Designing an antibody Fv against an Enterococcus antitoxin

The target is the ribbon-helix-helix domain antitoxin of an Enterococcus toxin-antitoxin system: MNVKQLLVIAEQRKNITNQKLTYAENFLAAGYSAAELLADETFLELERRETQLIAERNAIFYEEVSHN

The starting Fv, numbered sequentially along each chain: VH: EVQLLESGGGLVQPGGSLRLSCAASGFTLDGYVMNWVRQAPGKGLEWVSSIMNIDGSTYYADSLKGRFTISRDNSKNTLYLQMNSLRAEDTAVYYCARLYKSHYSIWGQGTLVTVSS VL: QSVLTQPPSASGTPGQRVTISCTGTSSHFGKGYGVSWYQQLPGTAPKLLIYGNTERPSGVPNRFSGSKSGTSASLAISGLRSEDFADYYCGTFNLFDLLTVFGGGTRLEIK

Co-folded model of the target and the binder:
């Protein structure tokens, strides 16, 4: 049972999502455009990390189902 | 012409208070993140405080320990820095500066604050 | 306090090229952070020279150039002139916590 791994991933996802939203709000407030945000390397990296964590969670669920 | 003009500096005793002003002309203050930056005699630049253009949120250097307050009056197009509990280490030239896209494109001439008995 | 490291001084002769370094940590040079450079002539306010690592604002001569690699940035000044005697500061603005950090400054002397 990989419950400990799922809890670690959940905390990492929460942290990454919070960082992404804070960064986006600050980016726009500093005078950049929304189009600039969607092309920004730092914002895109945060989105990629978020997606990766979802994939890691899903892989654990697949392993769990297959083992049973 | 885009200008920033600081005023309100002077000699003050330790523990005293002072309010600095920065009058902006040639642009509307609330369209930009505005900042105070200080420079002690013979030393480098130190960021002091920012006020955000959109929501008016304020941010301060940790070294200030809650003694300073940045504010703005949009009707007068003027930025302020209220400085309380002044210490000798607060002696510096204080600049106001306009931030745009992570850099300071416009600076005032500075106003000198001297904290001494 | 400064968290960006610059040499305290630099020197050159007229016509030479000099570089001034600015070194930080990954938390100050991460993706999405631009380095800016400021010139402060004696007795004057700072003036923007370079923003976004490499960009020159209108009115800044092309003999000033900026670069960034990893956790280090450089200001290069070619064709040194006597009027380049000044203090030079790097700076970054952190979009995660809205903090500004400056380098300690470099006094450039023209000999």
């Amino acid at each position: 049972m990989n419950v400990k791994q799922l809890l670690v991933i959940a905390e990492q996802r929460k942290n990454i999502t919070n960082q992404k939203l804070t960064y986006a709000e600050n980016f726009l407030a500093a005078g950049y455009s929304a189009a600039e945000l969607l092309a920004d390397e730092t914002f895109l990296e945060l989105e990629r990390r978020e997606t990766q964590l979802i994939a890691e969670r899903n892989a654990i669920f697949y392993e769990e189902v297959s083992h049973n | 012409e885009v200008q920033l003009l600081e005023s309100g500096g002077g000699l003050v005793q330790p523990g005293g208070s002072l309010r600095l002003s920065c009058a902006a002309s040639g642009f509307t203050l609330d369209g930009y993140v505005m900042n105070w930056v200080r420079q002690a005699p013979g030393k480098g630049l130190e960021w002091v405080s920012s006020i955000m253009n959109i929501d008016g949120s304020t941010y301060y250097a940790d070294s200030l320990k809650g003694r300073f307050t940045i504010s703005r009056d949009n009707s007068k197009n003027t930025l302020y820095l209220q400085m309380n509990s002044l210490r000798a280490e607060d002696t510096a030239v204080y600049y106001c500066a306009r931030l745009y896209k992570s850099h300071y494109s416009i600076w005032g001439q500075g106003t000198l604050v001297t904290v001494s008995s | 306090q400064s968290v960006l490291t610059q040499p305290p001084s630099a020197s050159g002769t007229p016509g030479q090229r000099v570089t001034i370094s600015c070194t930080g940590t990954s938390s100050h040079f991460g993706k999405g952070y631009g380095v800016s450079w400021y010139q402060q002539l004696p007795g004057t306010a700072p003036k923007l020279l370079i923003y976004g690592n490499t960009e020159r604002p209108s009115g800044v001569p092309n003999r000033f150039s900026g670069s960034k690699s990893g956790t280090s940035a450089s200001l290069a000044i070619s064709g040194l002139r006597s009027e380049d005697f000044a203090d030079y500061y790097c700076g970054t603005f952190n979009l995660f916590d809205l903090l500004t950090v400056f380098g300690g400054g470099t006094r450039l002397e023209i000999k």

All structures and binding outcomes here are predictions from modelling, not measurements.

1. The predicted effect of light-chain L95I+F96M, judged against the starting design, is neutral. In CDR-L3, I95 keeps leucine's contacts with target Y23, N26 and F27. M96 retains target Y23, trades T42 and L46 for Q19 and T22, and adds a backbone hydrogen bond to N26. Gains may offset losses, and the start remains the incumbent, the best design so far.

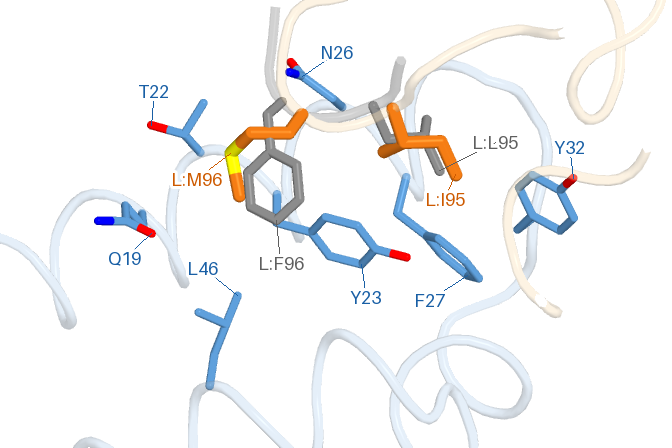
Light-chain L95I+F96M near target Y23, N26 and F27, with old side chains gray, new ones orange and target residues blue. Dashes in these pictures mark polar contacts in a single prediction; the description keeps to bonds found in a majority of the models.

2. According to the prediction, heavy-chain N53H+I54R+Y100L with light-chain F96L binds worse than the incumbent. Originally, heavy-chain I54 rests on target A29, which N53 only grazes; heavy-chain Y100 covers target G31, and light-chain F96 meets target Y23, T42 and L46. The variant has no reliable pose, so the cause is unresolved.

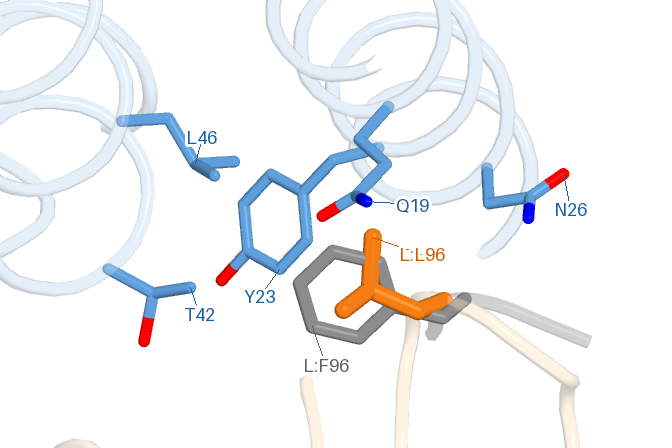
Light-chain F96L near target Y23, T42 and L46.

3. Heavy-chain S102N with light-chain L98G is modelled to engage the target less strongly than the incumbent does. The serine hydrogen-bonds to target Y32, and the leucine lies against target N26. Asparagine changes the bonding geometry and glycine removes a side chain; either could matter, but the variant's placement is uncertain.

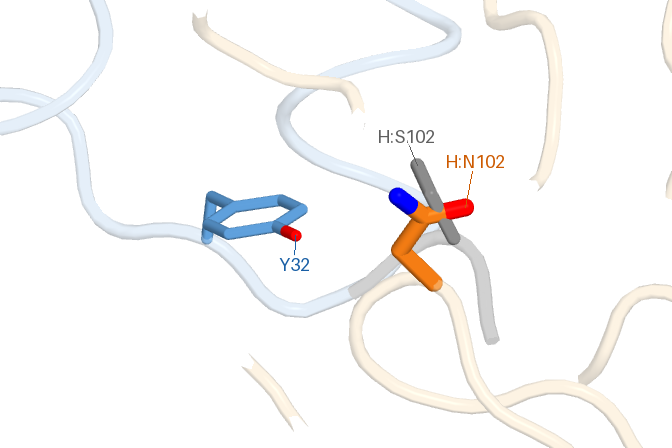
Heavy-chain S102N beside target Y32.

4. Light-chain G32S is predicted to enhance affinity. The CDR-L1 glycine has no stable contact, whereas serine hydrogen-bonds to target D40 and the backbone of target T42. A small hydroxyl group apparently suits this polar spot. The variant becomes the incumbent.

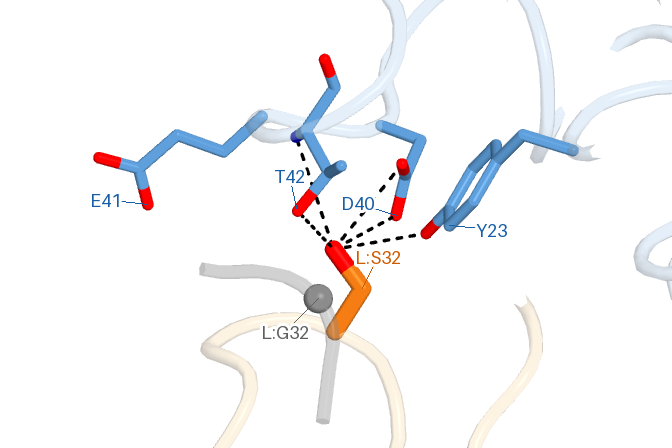
Light-chain G32S near target D40 and T42.

5. With heavy-chain L99F+Y100W, predicted binding deteriorates versus the incumbent. In CDR-H3, F99 presses on target A30, which leucine only brushes. W100 still covers target G31 but lacks tyrosine's hydrogen bond to its backbone, and heavy-chain N53 loses its bond to the target A29 backbone. The extra bulk seems not to repay these losses.

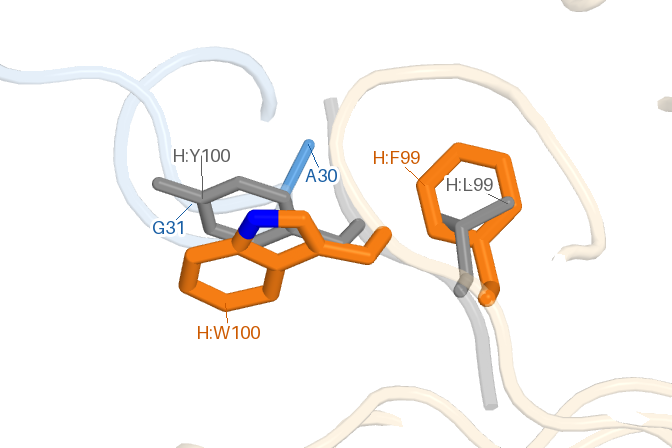
Heavy-chain L99F+Y100W beside target A30 and G31.

6. Under heavy-chain K101G+S102P with light-chain S32D+L95P, interaction is expected to be strongly disfavoured. No dependable pose emerges. Glycine cannot make heavy-chain K101's salt bridge to target E36, prolines lack a backbone NH to donate, and aspartate would face the like charge of target D40. Any of these could contribute.

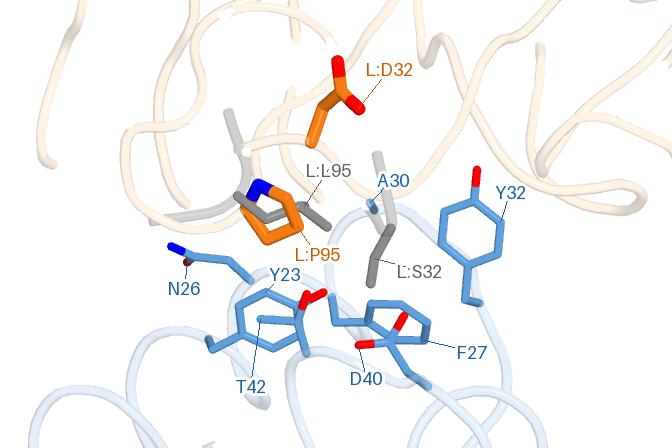
Light-chain S32D+L95P near target Y23, N26, D40 and T42.

7. The predicted effect of heavy-chain I54V with light-chain F96H is a large reduction in binding. Valine shortens the CDR-H2 side chain touching target A29, while histidine brings polarity where phenylalanine meets target Y23, T42 and L46. The latter is a plausible cost, although the mutations are not separated and the pose is unsettled.

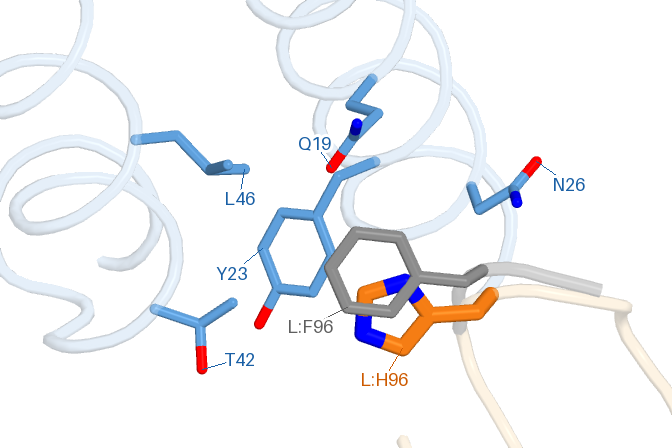
Light-chain F96H near target Y23, T42 and L46.

8. According to the prediction, heavy-chain K101R binds better than the incumbent and replaces it. Arginine keeps all of lysine's interactions: backbone hydrogen bonds with target A30 and Y32, packing on G31 and Y32, and the E36 salt bridge. Heavy-chain N53 and L99 now settle against target A29 and A30, respectively, so the benefit may come from a closer fit nearby.

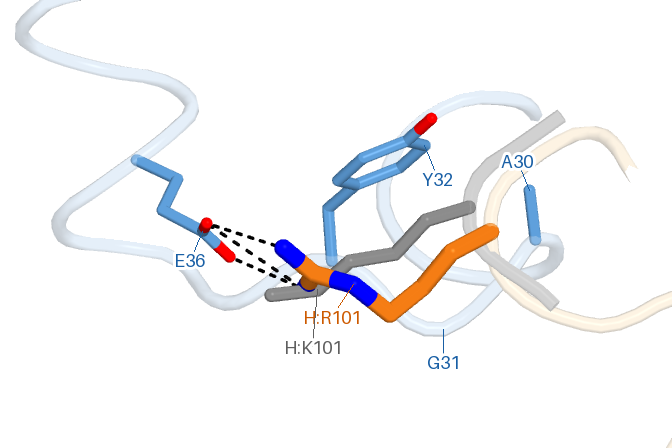
Heavy-chain K101R with target A30, G31, Y32 and E36.

9. Heavy-chain R101L with light-chain F93M is modelled to engage the target far less strongly than the incumbent does. Leucine replaces a long, polar side chain reaching past target Y32 to E36, while light-chain F93 only skims target A30. The arginine is therefore the likelier loss, but no credible pose supports this inference.

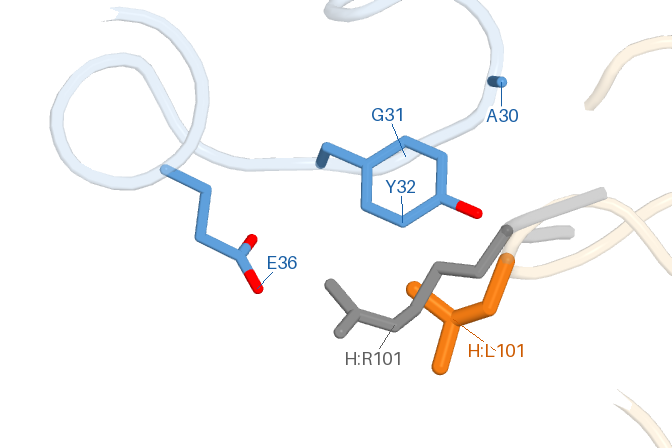
Heavy-chain R101L, overlaid on the earlier design's pose, near target Y32 and E36.

10. Light-chain F96Y is predicted to lower affinity sharply, and the model cannot place the variant reliably. The only addition is a hydroxyl on the ring that contacts target Y23, T42 and L46. This largely nonpolar patch probably offers that group too little room or no bonding partner.

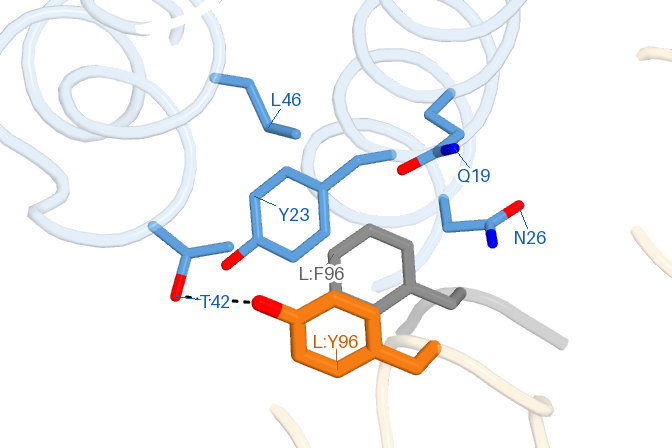
Light-chain F96Y near target Y23, T42 and L46.

11. With heavy-chain M52H and light-chain F96L, predicted binding deteriorates greatly. H52, like methionine, hardly reaches target N26 and A29. L96 keeps target Y23 but loses T42 and L46, and heavy-chain N53 loses its bond to the target A29 backbone. Leucine may underfill the patch, though histidine could share the responsibility.

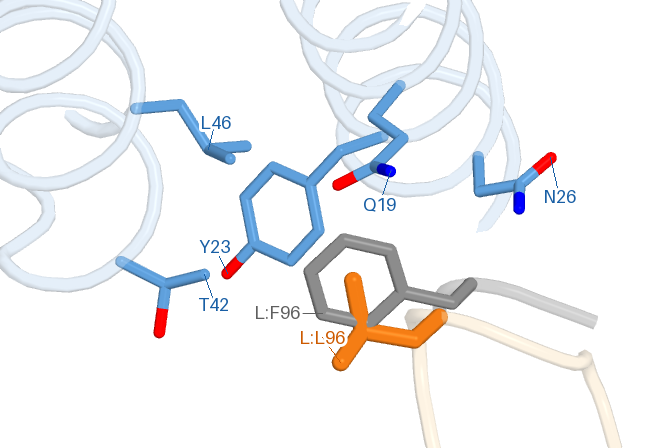
Light-chain F96L near target Y23, T42 and L46.

12. Under light-chain F93I+L95F, interaction is expected to be favoured, and the variant becomes the incumbent. I93 gives up a marginal contact with target A30. F95 keeps leucine's hold on target Y23, N26 and F27 and extends to A30 and Y32, suggesting that a ring fills this aromatic-rich surface better. Heavy-chain Y59 gains a hydrogen bond to target N26, and light-chain S32 and Y33 pick up contacts with target D40 and Y23. Heavy-chain R101 loses its target G31 contact and Y32 hydrogen bond.

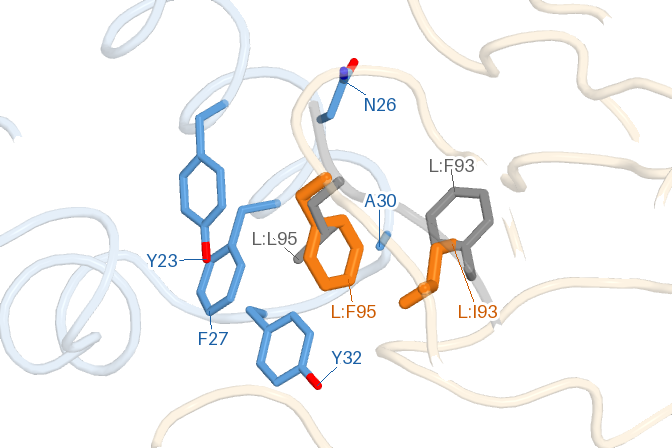
Light-chain F93I+L95F near target Y23, F27, A30 and Y32.

13. The predicted effect of heavy-chain M52W with light-chain F95M is a large reduction in binding. Tryptophan may crowd target N26 and A29, where heavy-chain M52 now rests, and methionine gives up light-chain F95's broad, flat face. With no trustworthy pose, both explanations stay open.

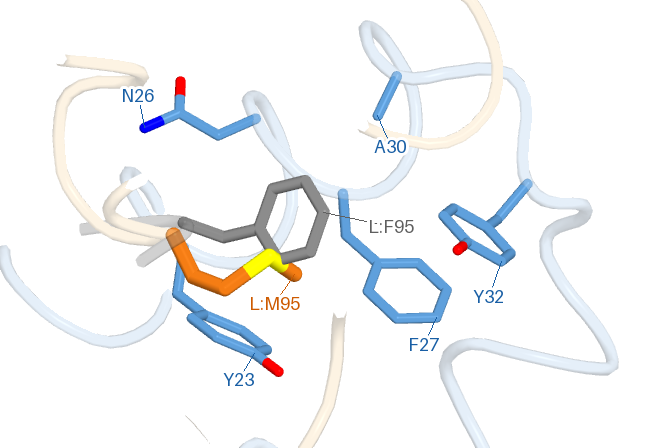
Light-chain F95M near target Y23, F27 and Y32.

14. According to the prediction, light-chain F95G binds far worse than the incumbent, with no well-defined pose. Glycine could still offer the backbone hydrogen bond to target N26, but has no side chain to cover target Y23, F27, A30 and Y32. That packing appears central, although added loop flexibility may also matter.

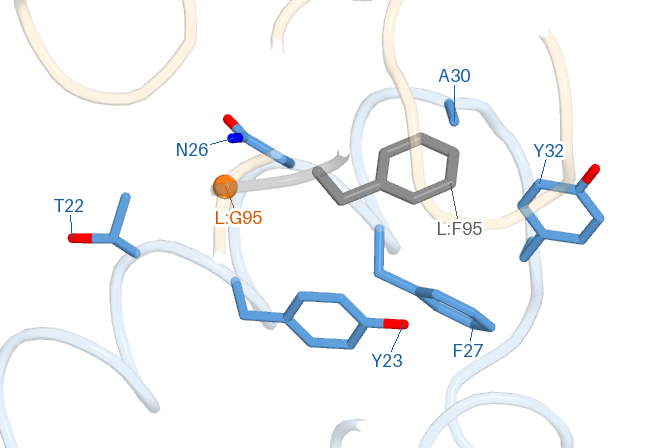
Light-chain F95G near target Y23, N26, F27 and Y32.

15. Heavy-chain M52L with light-chain K31R is modelled to engage the target more strongly and becomes the incumbent. L52 keeps target A29 but leaves N26, R31 lies against target E41 as lysine does, and heavy-chain N53 loses its bond to the target A29 backbone. The contacts do not explain the gain.

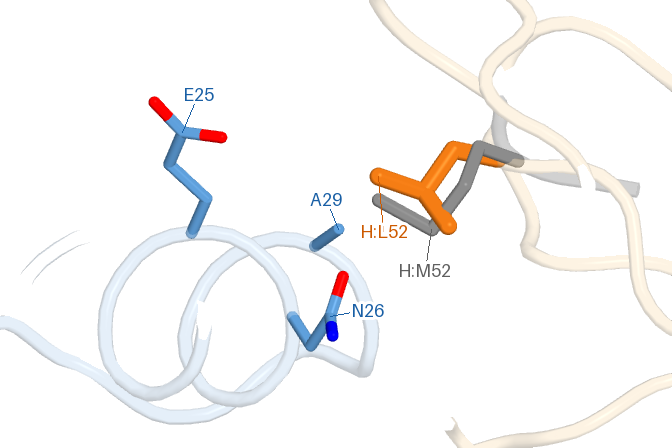
Heavy-chain M52L near target E25, N26 and A29.

16. Heavy-chain D55S+S105D with light-chain L98M+L99Y is predicted to enhance affinity and is carried forward. In CDR-H2, D55 sits near the like charge of target E25, whereas S55 hydrogen-bonds to it. Heavy-chain N53 regains packing and a hydrogen bond at target A29. Light-chain M98 keeps leucine's contact with target N26, and the other two positions make no lasting contact before or after. Relief of repulsion is a plausible explanation, but D55S is not tested alone.

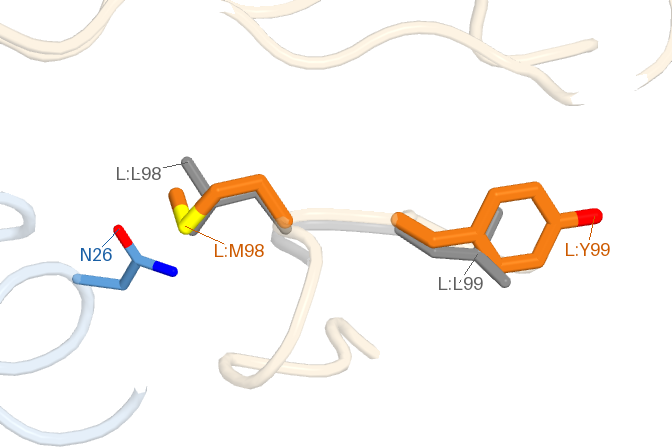
Light-chain L98M+L99Y near target N26.

17. With heavy-chain Y100H+R101Q, predicted binding holds steady, and the incumbent stays. Position 100 has only glancing contact either way. Q101 loses the salt bridge to target E36 but keeps the backbone hydrogen bond with A30 and the packing on Y32. The charge thus seems dispensable in this setting, unless histidine compensates.

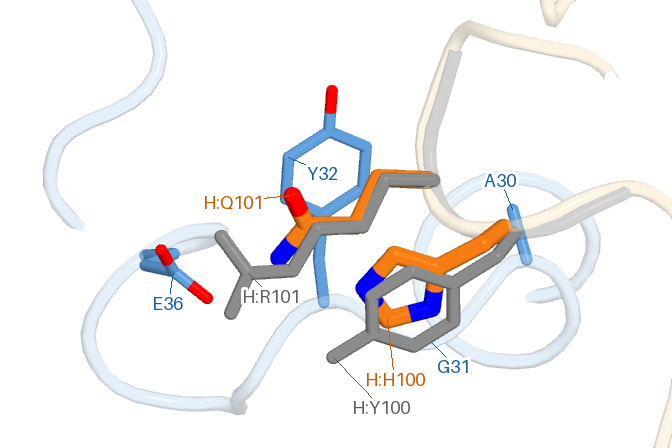
Heavy-chain Y100H+R101Q near target A30, Y32 and E36.

The overall best is variant 16, predicted to bind far better than the start through a confidently modelled interface. It carries heavy-chain M52L+D55S+K101R+S105D and light-chain K31R+G32S+F93I+L95F+L98M+L99Y.

Its sequence is: VH: EVQLLESGGGLVQPGGSLRLSCAASGFTLDGYVMNWVRQAPGKGLEWVSSILNISGSTYYADSLKGRFTISRDNSKNTLYLQMNSLRAEDTAVYYCARLYRSHYDIWGQGTLVTVSS VL: QSVLTQPPSASGTPGQRVTISCTGTSSHFGRSYGVSWYQQLPGTAPKLLIYGNTERPSGVPNRFSGSKSGTSASLAISGLRSEDFADYYCGTINFFDMYTVFGGGTRLEIK

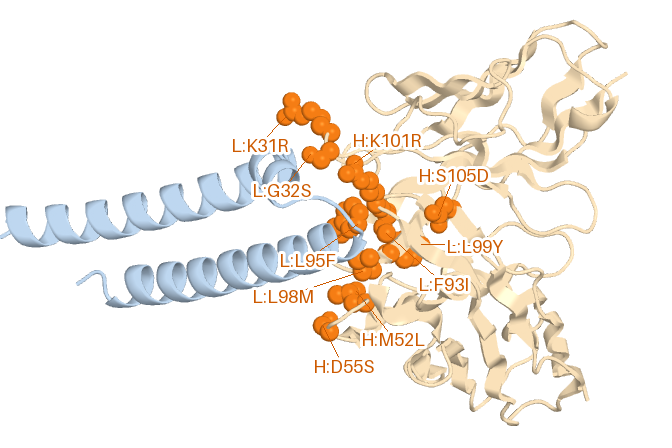
The final complex, with the target pale blue, the binder pale orange and side chains that differ from the start as orange spheres.

The predictions favour a hydrophobic core from CDR-L3: phenylalanine at light-chain 95 across target Y23, N26, F27, A30 and Y32, and another at light-chain 96 against target Q19, Y23, T42 and L46. Glycine at 95 and tyrosine at 96 each carry a large predicted cost alone. Variants with leucine or histidine at 96 also fare badly, while methionine is tolerated alongside L95I.

At heavy-chain 101, the models favour a long, polar side chain lying on target Y32 while its backbone bonds to target A30. Arginine outperforms lysine, and glutamine holds level alongside Y100H. Around this core, the favoured design uses hydroxyls: light-chain S32 for target D40, and heavy-chain S55, Y59 and S102 for target E25, N26 and Y32, respectively. It also keeps an aliphatic residue at heavy-chain 52 over target A29. Rings at that position and acidic side chains facing target E25 or D40 look best avoided, though this evidence comes only from combined mutations.